Interviewer: The target is a halocyanin domain-containing protein from Halobacteria, possibly a single domain of it: MEMSRRQILAGSGVALIGSIAGCLGGDDATGSDGNGGDTPTDEETDGNNSGNQEVADYLSEIANYDGINDRTDEGSVTVRNGAVDGAGQQFVFDPAAIRVSLGTDVTWEWVDSNSHSVTAEDETFDSSLISGEGETWAYTFDEPGTYLYYCIAHRALEQKGAIVVE

The starting binder is a nanobody: EVQLVESGGGLVQAGGSLRLSCAASGSISSFFLVGWYRQAPGKQRVVVASIFSDGFIDYSNSVKGRFTISRDNAKNTVYLQMNSLKPEDTAVYYCWLLSYSGIDYWGQGTQVTVSS

The predicted pose of the binder on its target:
Amino acid sequence: MEMSRRQILAGSGVALIGSIAGCLGGDDATGSDGNGGDTPTDEETDGNNSGNQEVADYLSEIANYDGINDRTDEGSVTVRNGAVDGAGQQFVFDPAAIRVSLGTDVTWEWVDSNSHSVTAEDETFDSSLISGEGETWAYTFDEPGTYLYYCIAHRALEQKGAIVVE
Amino acid sequence: EVQLVESGGGLVQAGGSLRLSCAASGSISSFFLVGWYRQAPGKQRVVVASIFSDGFIDYSNSVKGRFTISRDNAKNTVYLQMNSLKPEDTAVYYCWLLSYSGIDYWGQGTQVTVSS
């Protein structure tokens, strides 16, 4: 378990331009740091605000992120892996962010022929790199929290997503 | 367009060793990732070992400690040393390159068969 190594590895520390996130999250800026009084401008929804900012910061450069899609009424959800967004950007997770209930099975389906992974930033799950259109990988979310994830192969190209589990 | 040619596969008894080679028709040092995948019959094609552009090396858990990936940039060749082979290592092994633009390049594969 070389957790930090994967992050370092993917040059992802770079992708950490994570600061990037900061510039938008709800009006930008690193809404997450010491910024208690700072003014996030994002929409505030009941009950789920704690994950919203973290997801928005993480997905700030992701063009197909349009908020956290609520799927809490579904026992299983499919995310397309390697999709193309409406602007023609390759290598996206679609939807980019979803909210699910505890115990939900989430299945990623490879929709292109490229190599992809589903790899959590906190190392709670990792599909490894898999190739083949139509391949699937699934994970059951049994712990509440916000799970930020990426594709090892395409992290620098902003292939990132989020799962909020309640 | 980069072409990849694998060699070194074959039949080996469990506990044995093989060394796979992958010759590329172009510079491998210009790629983000180089590595090896394998596909057993009826299974997904999955990564076994990879070398990132910064030199970091990653292995799947099933081969860690038994397989060693390396490369020779001057020869544009990637290697996979496979030791302590098990029957479950039986698969077609594919050489793989990933460009910085996210495009995969694949070899045709070489069969490795590990007999008990």
């Amino acid at each position: 378990m070389e957790m930090s190594r994967r992050q370092i590895l993917a040059g992802s520390g770079v992708a950490l331009i994570g600061s990037i996130a900061g510039c938008l999250g709800g009006d930008d800026a690193t809404g997450s740091d010491g910024n208690g009084g700072d003014t996030p401008t994002d929409e505030e929804t009941d009950g789920n605000n704690s994950g919203n900012q973290e997801v928005a910061d993480y997905l700030s450069e992701i063009a197909n992120y349009d908020g956290i899609n609520d799927r809490t009424d579904e026992g299983s959800v499919t995310v397309r892996n390697g999709a193309v967004d409406g602007a023609g950007q390759q290598f996206v997770f679609d939807p980019a962010a979803i909210r699910v209930s505890l115990g939900t099975d989430v299945t990623w389906e490879w929709v292109d022929s490229n190599s992809h992974s589903v790899t959590a930033e906190d190392e709670t799950f990792d599909s490894s790199l898999i190739s083949g259109e139509g391949e699937t990988w699934a994970y059951t979310f049994d712990e509440p929290g916000t799970y930020l994830y990426y594709c090892i192969a395409h992290r620098a190209l902003e292939q990132k997503g989020a799962i909020v589990v309640e | 367009e980069v072409q990849l040619v694998e060699s070194g596969g074959g039949l080996v008894q469990a506990g044995g060793s093989l060394r796979l080679s992958c010759a590329a028709s172009g510079s491998i040092s210009s790629f983000f990732l180089v590595g090896w995948y394998r596909q057993a019959p009826g299974k997904q094609r999955v990564v076994v070992a990879s070398i990132f552009s910064d030199g970091f090396i990653d292995y799947s858990n099933s081969v860690k400690g038994r397989f060693t990936i390396s490369r020779d940039n001057a020869k544009n060749t990637v290697y996979l040393q496979m030791n302590s082979l098990k029957p479950e290592d039986t698969a077609v092994y594919y050489c793989w390159l990933l460009s910085y633009s996210g495009i995969d390049y694949w070899g045709q594969g070489t069969q490795v068969t590990v007999s008990s």

Where do they meet?

Designer: Mainly at the target's loops around Ser115, Leu129 to Ser131, and Ile152 to His154. The nanobody, numbered sequentially, contacts them through its framework, CDR2 and CDR3. All structures and outcomes here are computed, not measured.

Interviewer: What does F32Y do in CDR1?

Designer: It is predicted to be helpful and becomes the running best. Phe32 grazes the target's Ala10, Ile152 and Ala153, and Tyr32 just the latter two, while binder Asp104 loses a hydrogen bond to target Ser115. The added hydroxyl may suit a partly exposed position, but the contacts don't explain the gain.

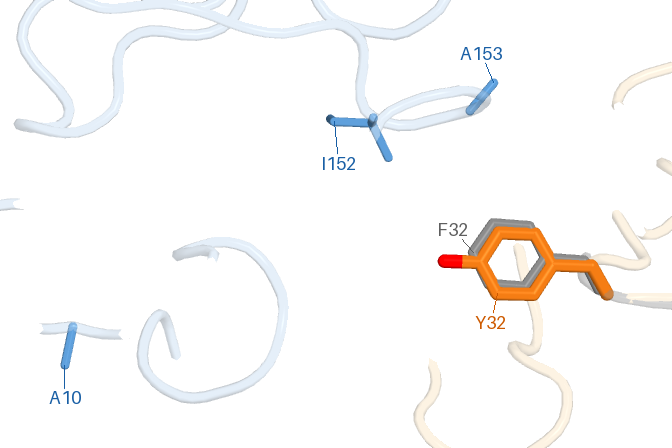
F32Y near target Ala10, Ile152 and Ala153, with the old side chain gray, the new one orange and target residues blue. Each close-up shows one of several predicted models, with close polar atoms joined by dashes; the discussion ignores those that don't recur across predictions.

Interviewer: And G55Y, in CDR2?

Designer: That is predicted to be very harmful. Gly55 has no stable target contact, and with tyrosine the complex cannot be modelled reliably. The loop may need glycine's backbone freedom.

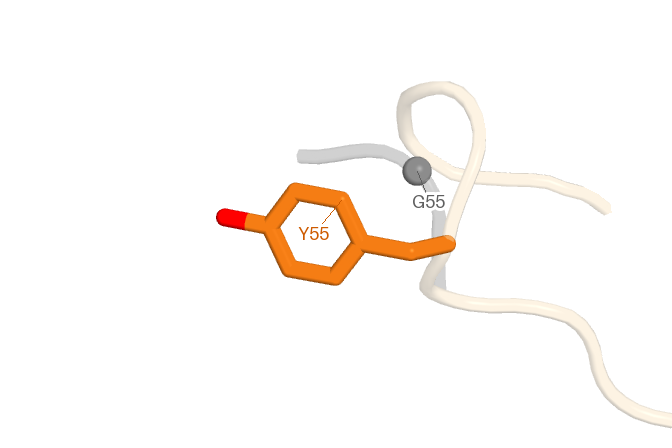
G55Y laid onto the earlier pose, with no target residue close enough to draw.

Interviewer: What about L33I, in CDR1?

Designer: It is predicted to be helpful, so it joins Tyr32 in the running best. Both side chains only brush target Ala153. Isoleucine branches closer to the backbone and might steady this segment, though the contacts show no difference.

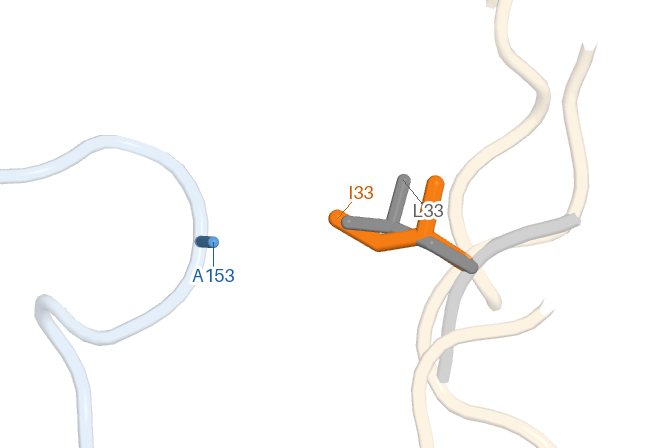
L33I beside target Ala153.

Interviewer: How does S101I/D104Y fare in CDR3?

Designer: The pair is predicted to be strongly harmful. Ser101 lightly touches target Phe91 and Leu157, while Asp104 rests against Asn114 and hydrogen-bonds to the Ser115 backbone. The variant has no dependable pose. A bulky ring may disrupt that polar contact, but either mutation could be responsible.

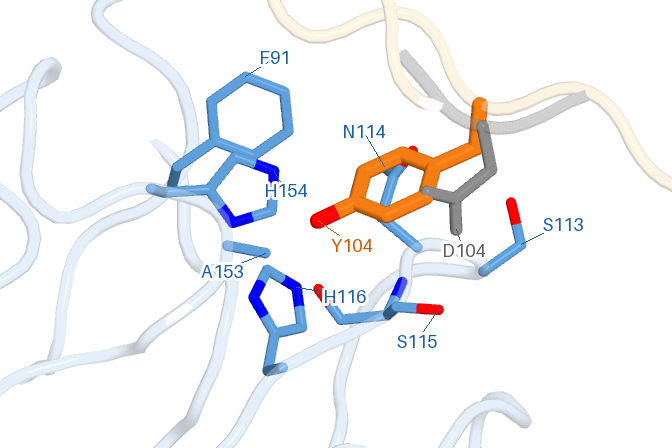
D104Y laid onto the earlier pose, near target Asn114, Ser115 and His154.

Interviewer: What happens with Y32H?

Designer: The prediction is that it is harmful. Histidine keeps the faint contact with target Ala153 but loses the one with Ile152. Its smaller, more polar ring probably suits these nonpolar neighbours less well.

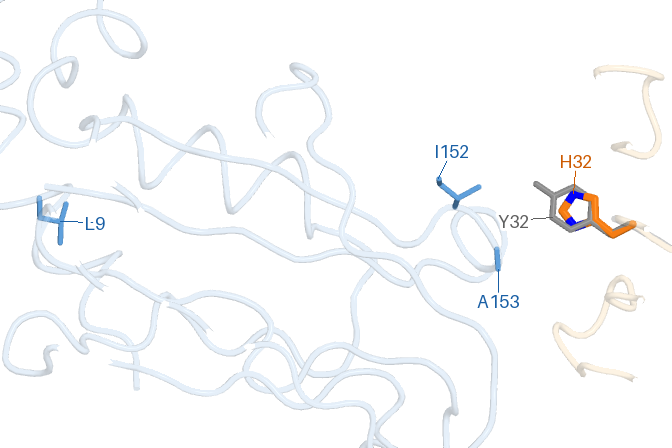
Y32H near target Leu9, Ile152 and Ala153.

Interviewer: And I33L/D104K?

Designer: This is predicted to be very harmful, and no convincing pose emerges. Restoring Leu33 undoes an earlier gain, but leucine is compatible with this pose in the starting design. Suspicion therefore falls on Lys104, which cannot accept a hydrogen bond at target Ser115 as aspartate can.

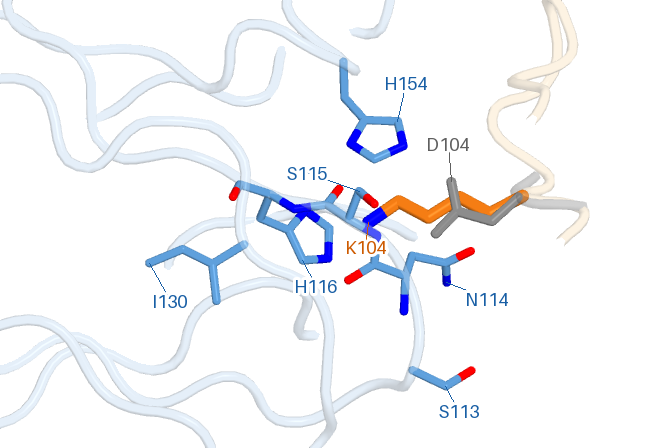
D104K laid onto the earlier pose, near target Asn114 and Ser115.

Interviewer: What about L98P/D104E, both in CDR3?

Designer: Together they are predicted to be severely harmful, leaving the binder's placement uncertain. Leu98 normally sits against target Ala153, and proline shortens that side chain while constraining the backbone. Glutamate keeps Asp104's charge with a longer reach. This variant alone cannot separate their effects.

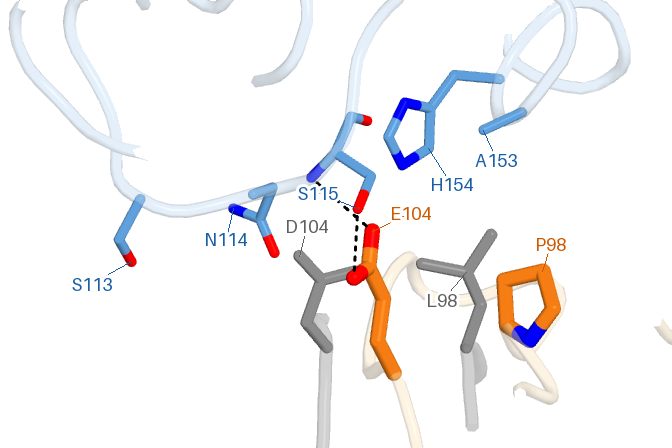
L98P/D104E with target Asn114, Ser115, Ala153 and His154.

Interviewer: How about G102N, in the same loop?

Designer: It is predicted to be very harmful. The Gly102 backbone hydrogen-bonds to target His154, whereas the asparagine variant yields no trustworthy pose. A side chain may crowd this close approach or change the loop's turn.

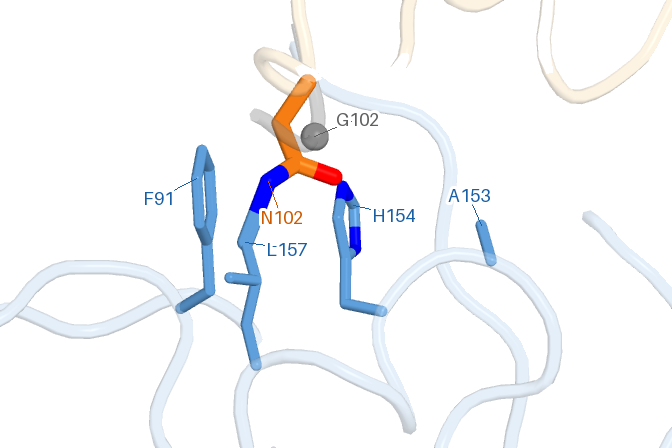
G102N near target Phe91, Ala153, His154 and Leu157.

Interviewer: What does D58Y/Y100W do?

Designer: It is predicted to be strongly harmful. In CDR2, Asp58 has no lasting contact, while Tyr58 hydrogen-bonds to target Asp126 and Ser128 and leans on Ile152. In CDR3, Trp100 grazes Leu157 just as tyrosine does. The contacts don't account for the loss, and gaining some is evidently no guarantee of improvement.

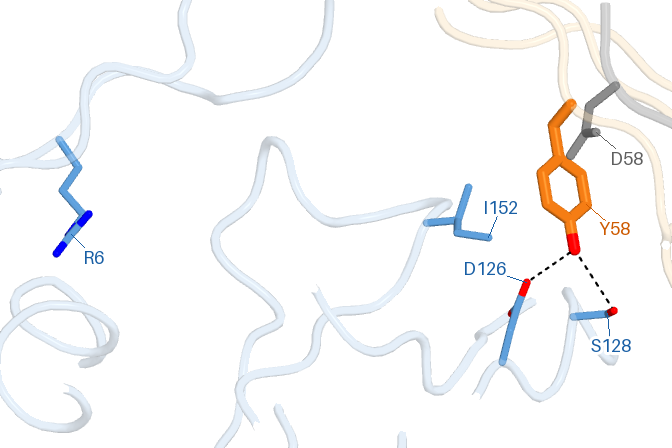
D58Y near target Asp126, Ser128 and Ile152.

Interviewer: And Y32W/D54N?

Designer: That combination is predicted to be very harmful. Trp32 keeps tyrosine's light touch on target Ile152 and Ala153, and CDR2 position 54 makes no consistent contact with either side chain. The larger ring or the lost charge could matter, but the contacts give no answer.

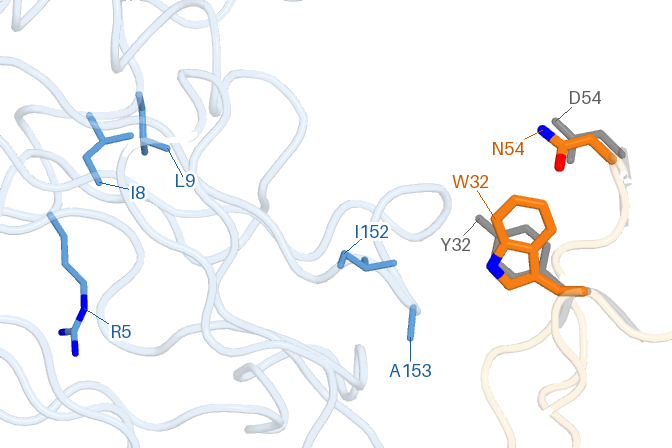
Y32W/D54N with nearby target residues, including Ile152 and Ala153.

Interviewer: What about F56R/D104E?

Designer: It is predicted to be helpful, and both mutations enter the running best. In CDR2, Phe56 has by now lost its starting contact with target Arg5, and Arg56 finds no regular partner either. Glu104 retains the Asn114 contact and the Ser115 backbone bond, and adds packing and a further hydrogen bond to Ser115. Meanwhile, binder Arg45 loses a hydrogen bond to Ser131, Trp96 its packing against Ser115, and Gly102 its bond to His154.

Glutamate's reach is a plausible cause of the gain, though it is not isolated from Arg56. Its acceptance here also points to proline as the problem in L98P/D104E.

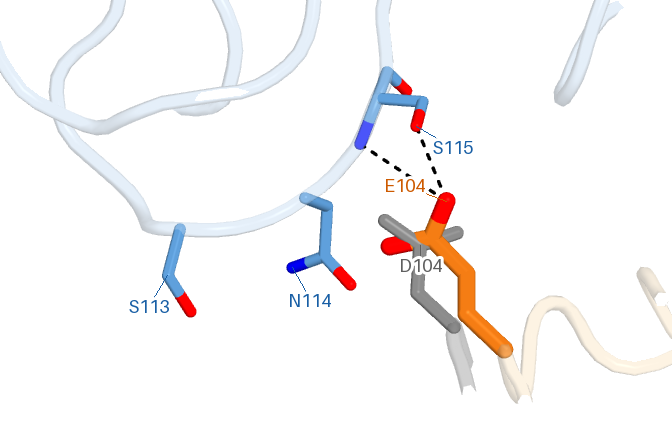
D104E beside target Ser113, Asn114 and Ser115.

Interviewer: How does Y100D/E104D compare?

Designer: It is predicted to be harmful. Asp100 still skims target Leu157, but puts a charge beside a nonpolar side chain. Asp104 gives up glutamate's extra hold on Ser115, although binder Tyr37 gains packing on Ile130, and the Arg45 bond and Trp96 packing return. This fits a preference for glutamate, but Asp100 may contribute to the loss.

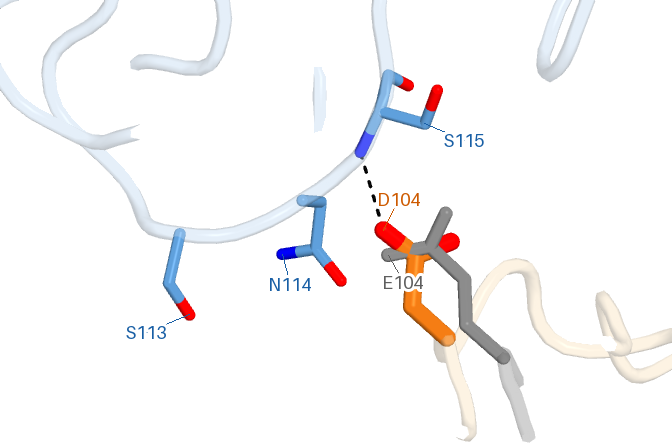
E104D beside target Ser113, Asn114 and Ser115.

Interviewer: And L98Q?

Designer: The mutation is predicted to be very harmful. Glutamine trades leucine's packing on target Ala153 for a hydrogen bond to its backbone. Binder Ile33 settles against Ala153 and Arg45 regains its bond to Ser131, without making up the loss. Taken with the proline variant, this suggests the spot needs leucine's nonpolar bulk and an ordinary backbone.

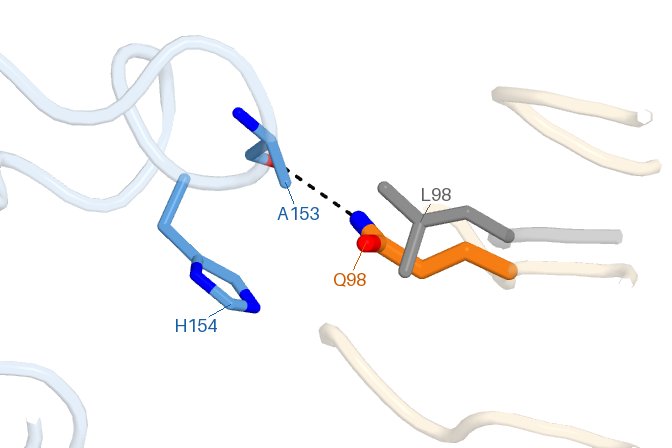
L98Q beside target Ala153 and His154.

Interviewer: What happens with I33V/I57K?

Designer: The pair is predicted to be strongly harmful. Valine loses Ile33's slight contact with target Ile152 and Ala153, the pose shifts, and binder Glu104 no longer rests on Asn114. CDR2 position 57 has no persistent target contact before or after, so any effect of lysine is probably indirect, perhaps through the loop's own packing.

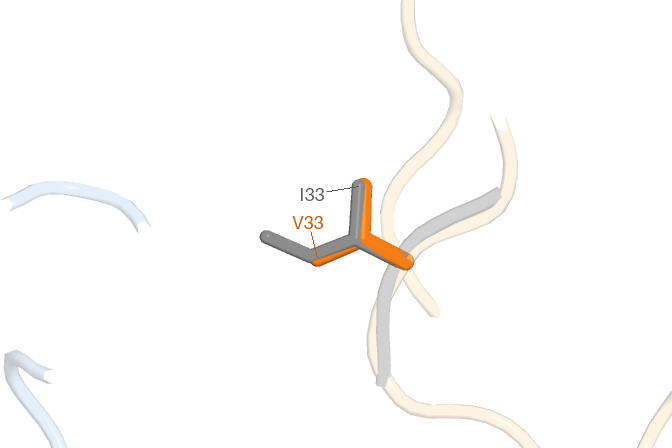
I33V with the old binder laid onto the new pose and no target residue close enough to draw.

Interviewer: And I33V alone?

Designer: It is predicted to be harmful, though less so than the pair, which suggests Lys57 adds damage. Valine again falls short of target Ile152 and Ala153. Since leucine also does worse than isoleucine, both length and early branching appear to matter.

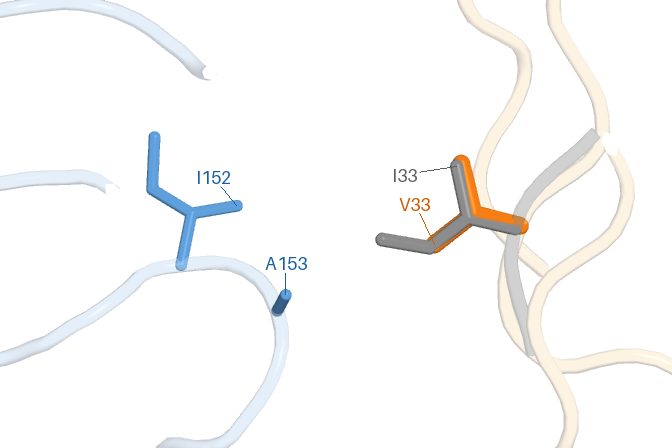
I33V near target Ile152 and Ala153.

Interviewer: Which design is best overall?

Designer: The one carrying F32Y/L33I/F56R/D104E, which is predicted to be far better than the start and has a confidently modelled interface: EVQLVESGGGLVQAGGSLRLSCAASGSISSFYIVGWYRQAPGKQRVVVASIFSDGRIDYSNSVKGRFTISRDNAKNTVYLQMNSLKPEDTAVYYCWLLSYSGIEYWGQGTQVTVSS

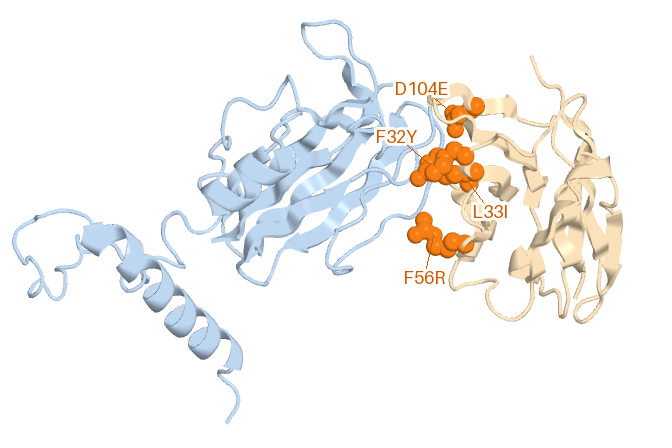
The final complex, with the target pale blue, the binder pale orange and the side chains that differ from the start as orange spheres.

Interviewer: So what does this target want from a binder?

Designer: The modelled interface rests heavily on framework residues that no variant tests. Binder Tyr37 hydrogen-bonds to target Ser115 and, with Val47 and CDR3's Trp96, packs against Leu129. Arg45 and Val47 pair their backbones with Ser131 and Leu129, Trp106 lies against Ser131, and Gln44 hydrogen-bonds to Glu135 and Thr136.

In the binder's loops, the predictions favor an acidic side chain at 104, probably glutamate, facing Asn114 and Ser115. They favor leucine at 98 against Ala153, with Tyr32 and Ile33 at the edge of that nonpolar patch and the untested Phe52 on Ile152. They favor keeping glycine at 55 and 102, and avoiding glutamine at 98, histidine at 32 and valine at 33. Proline at 98, lysine at 57, and tyrosine or lysine at 104 also look unfavorable, though each is seen only alongside another mutation.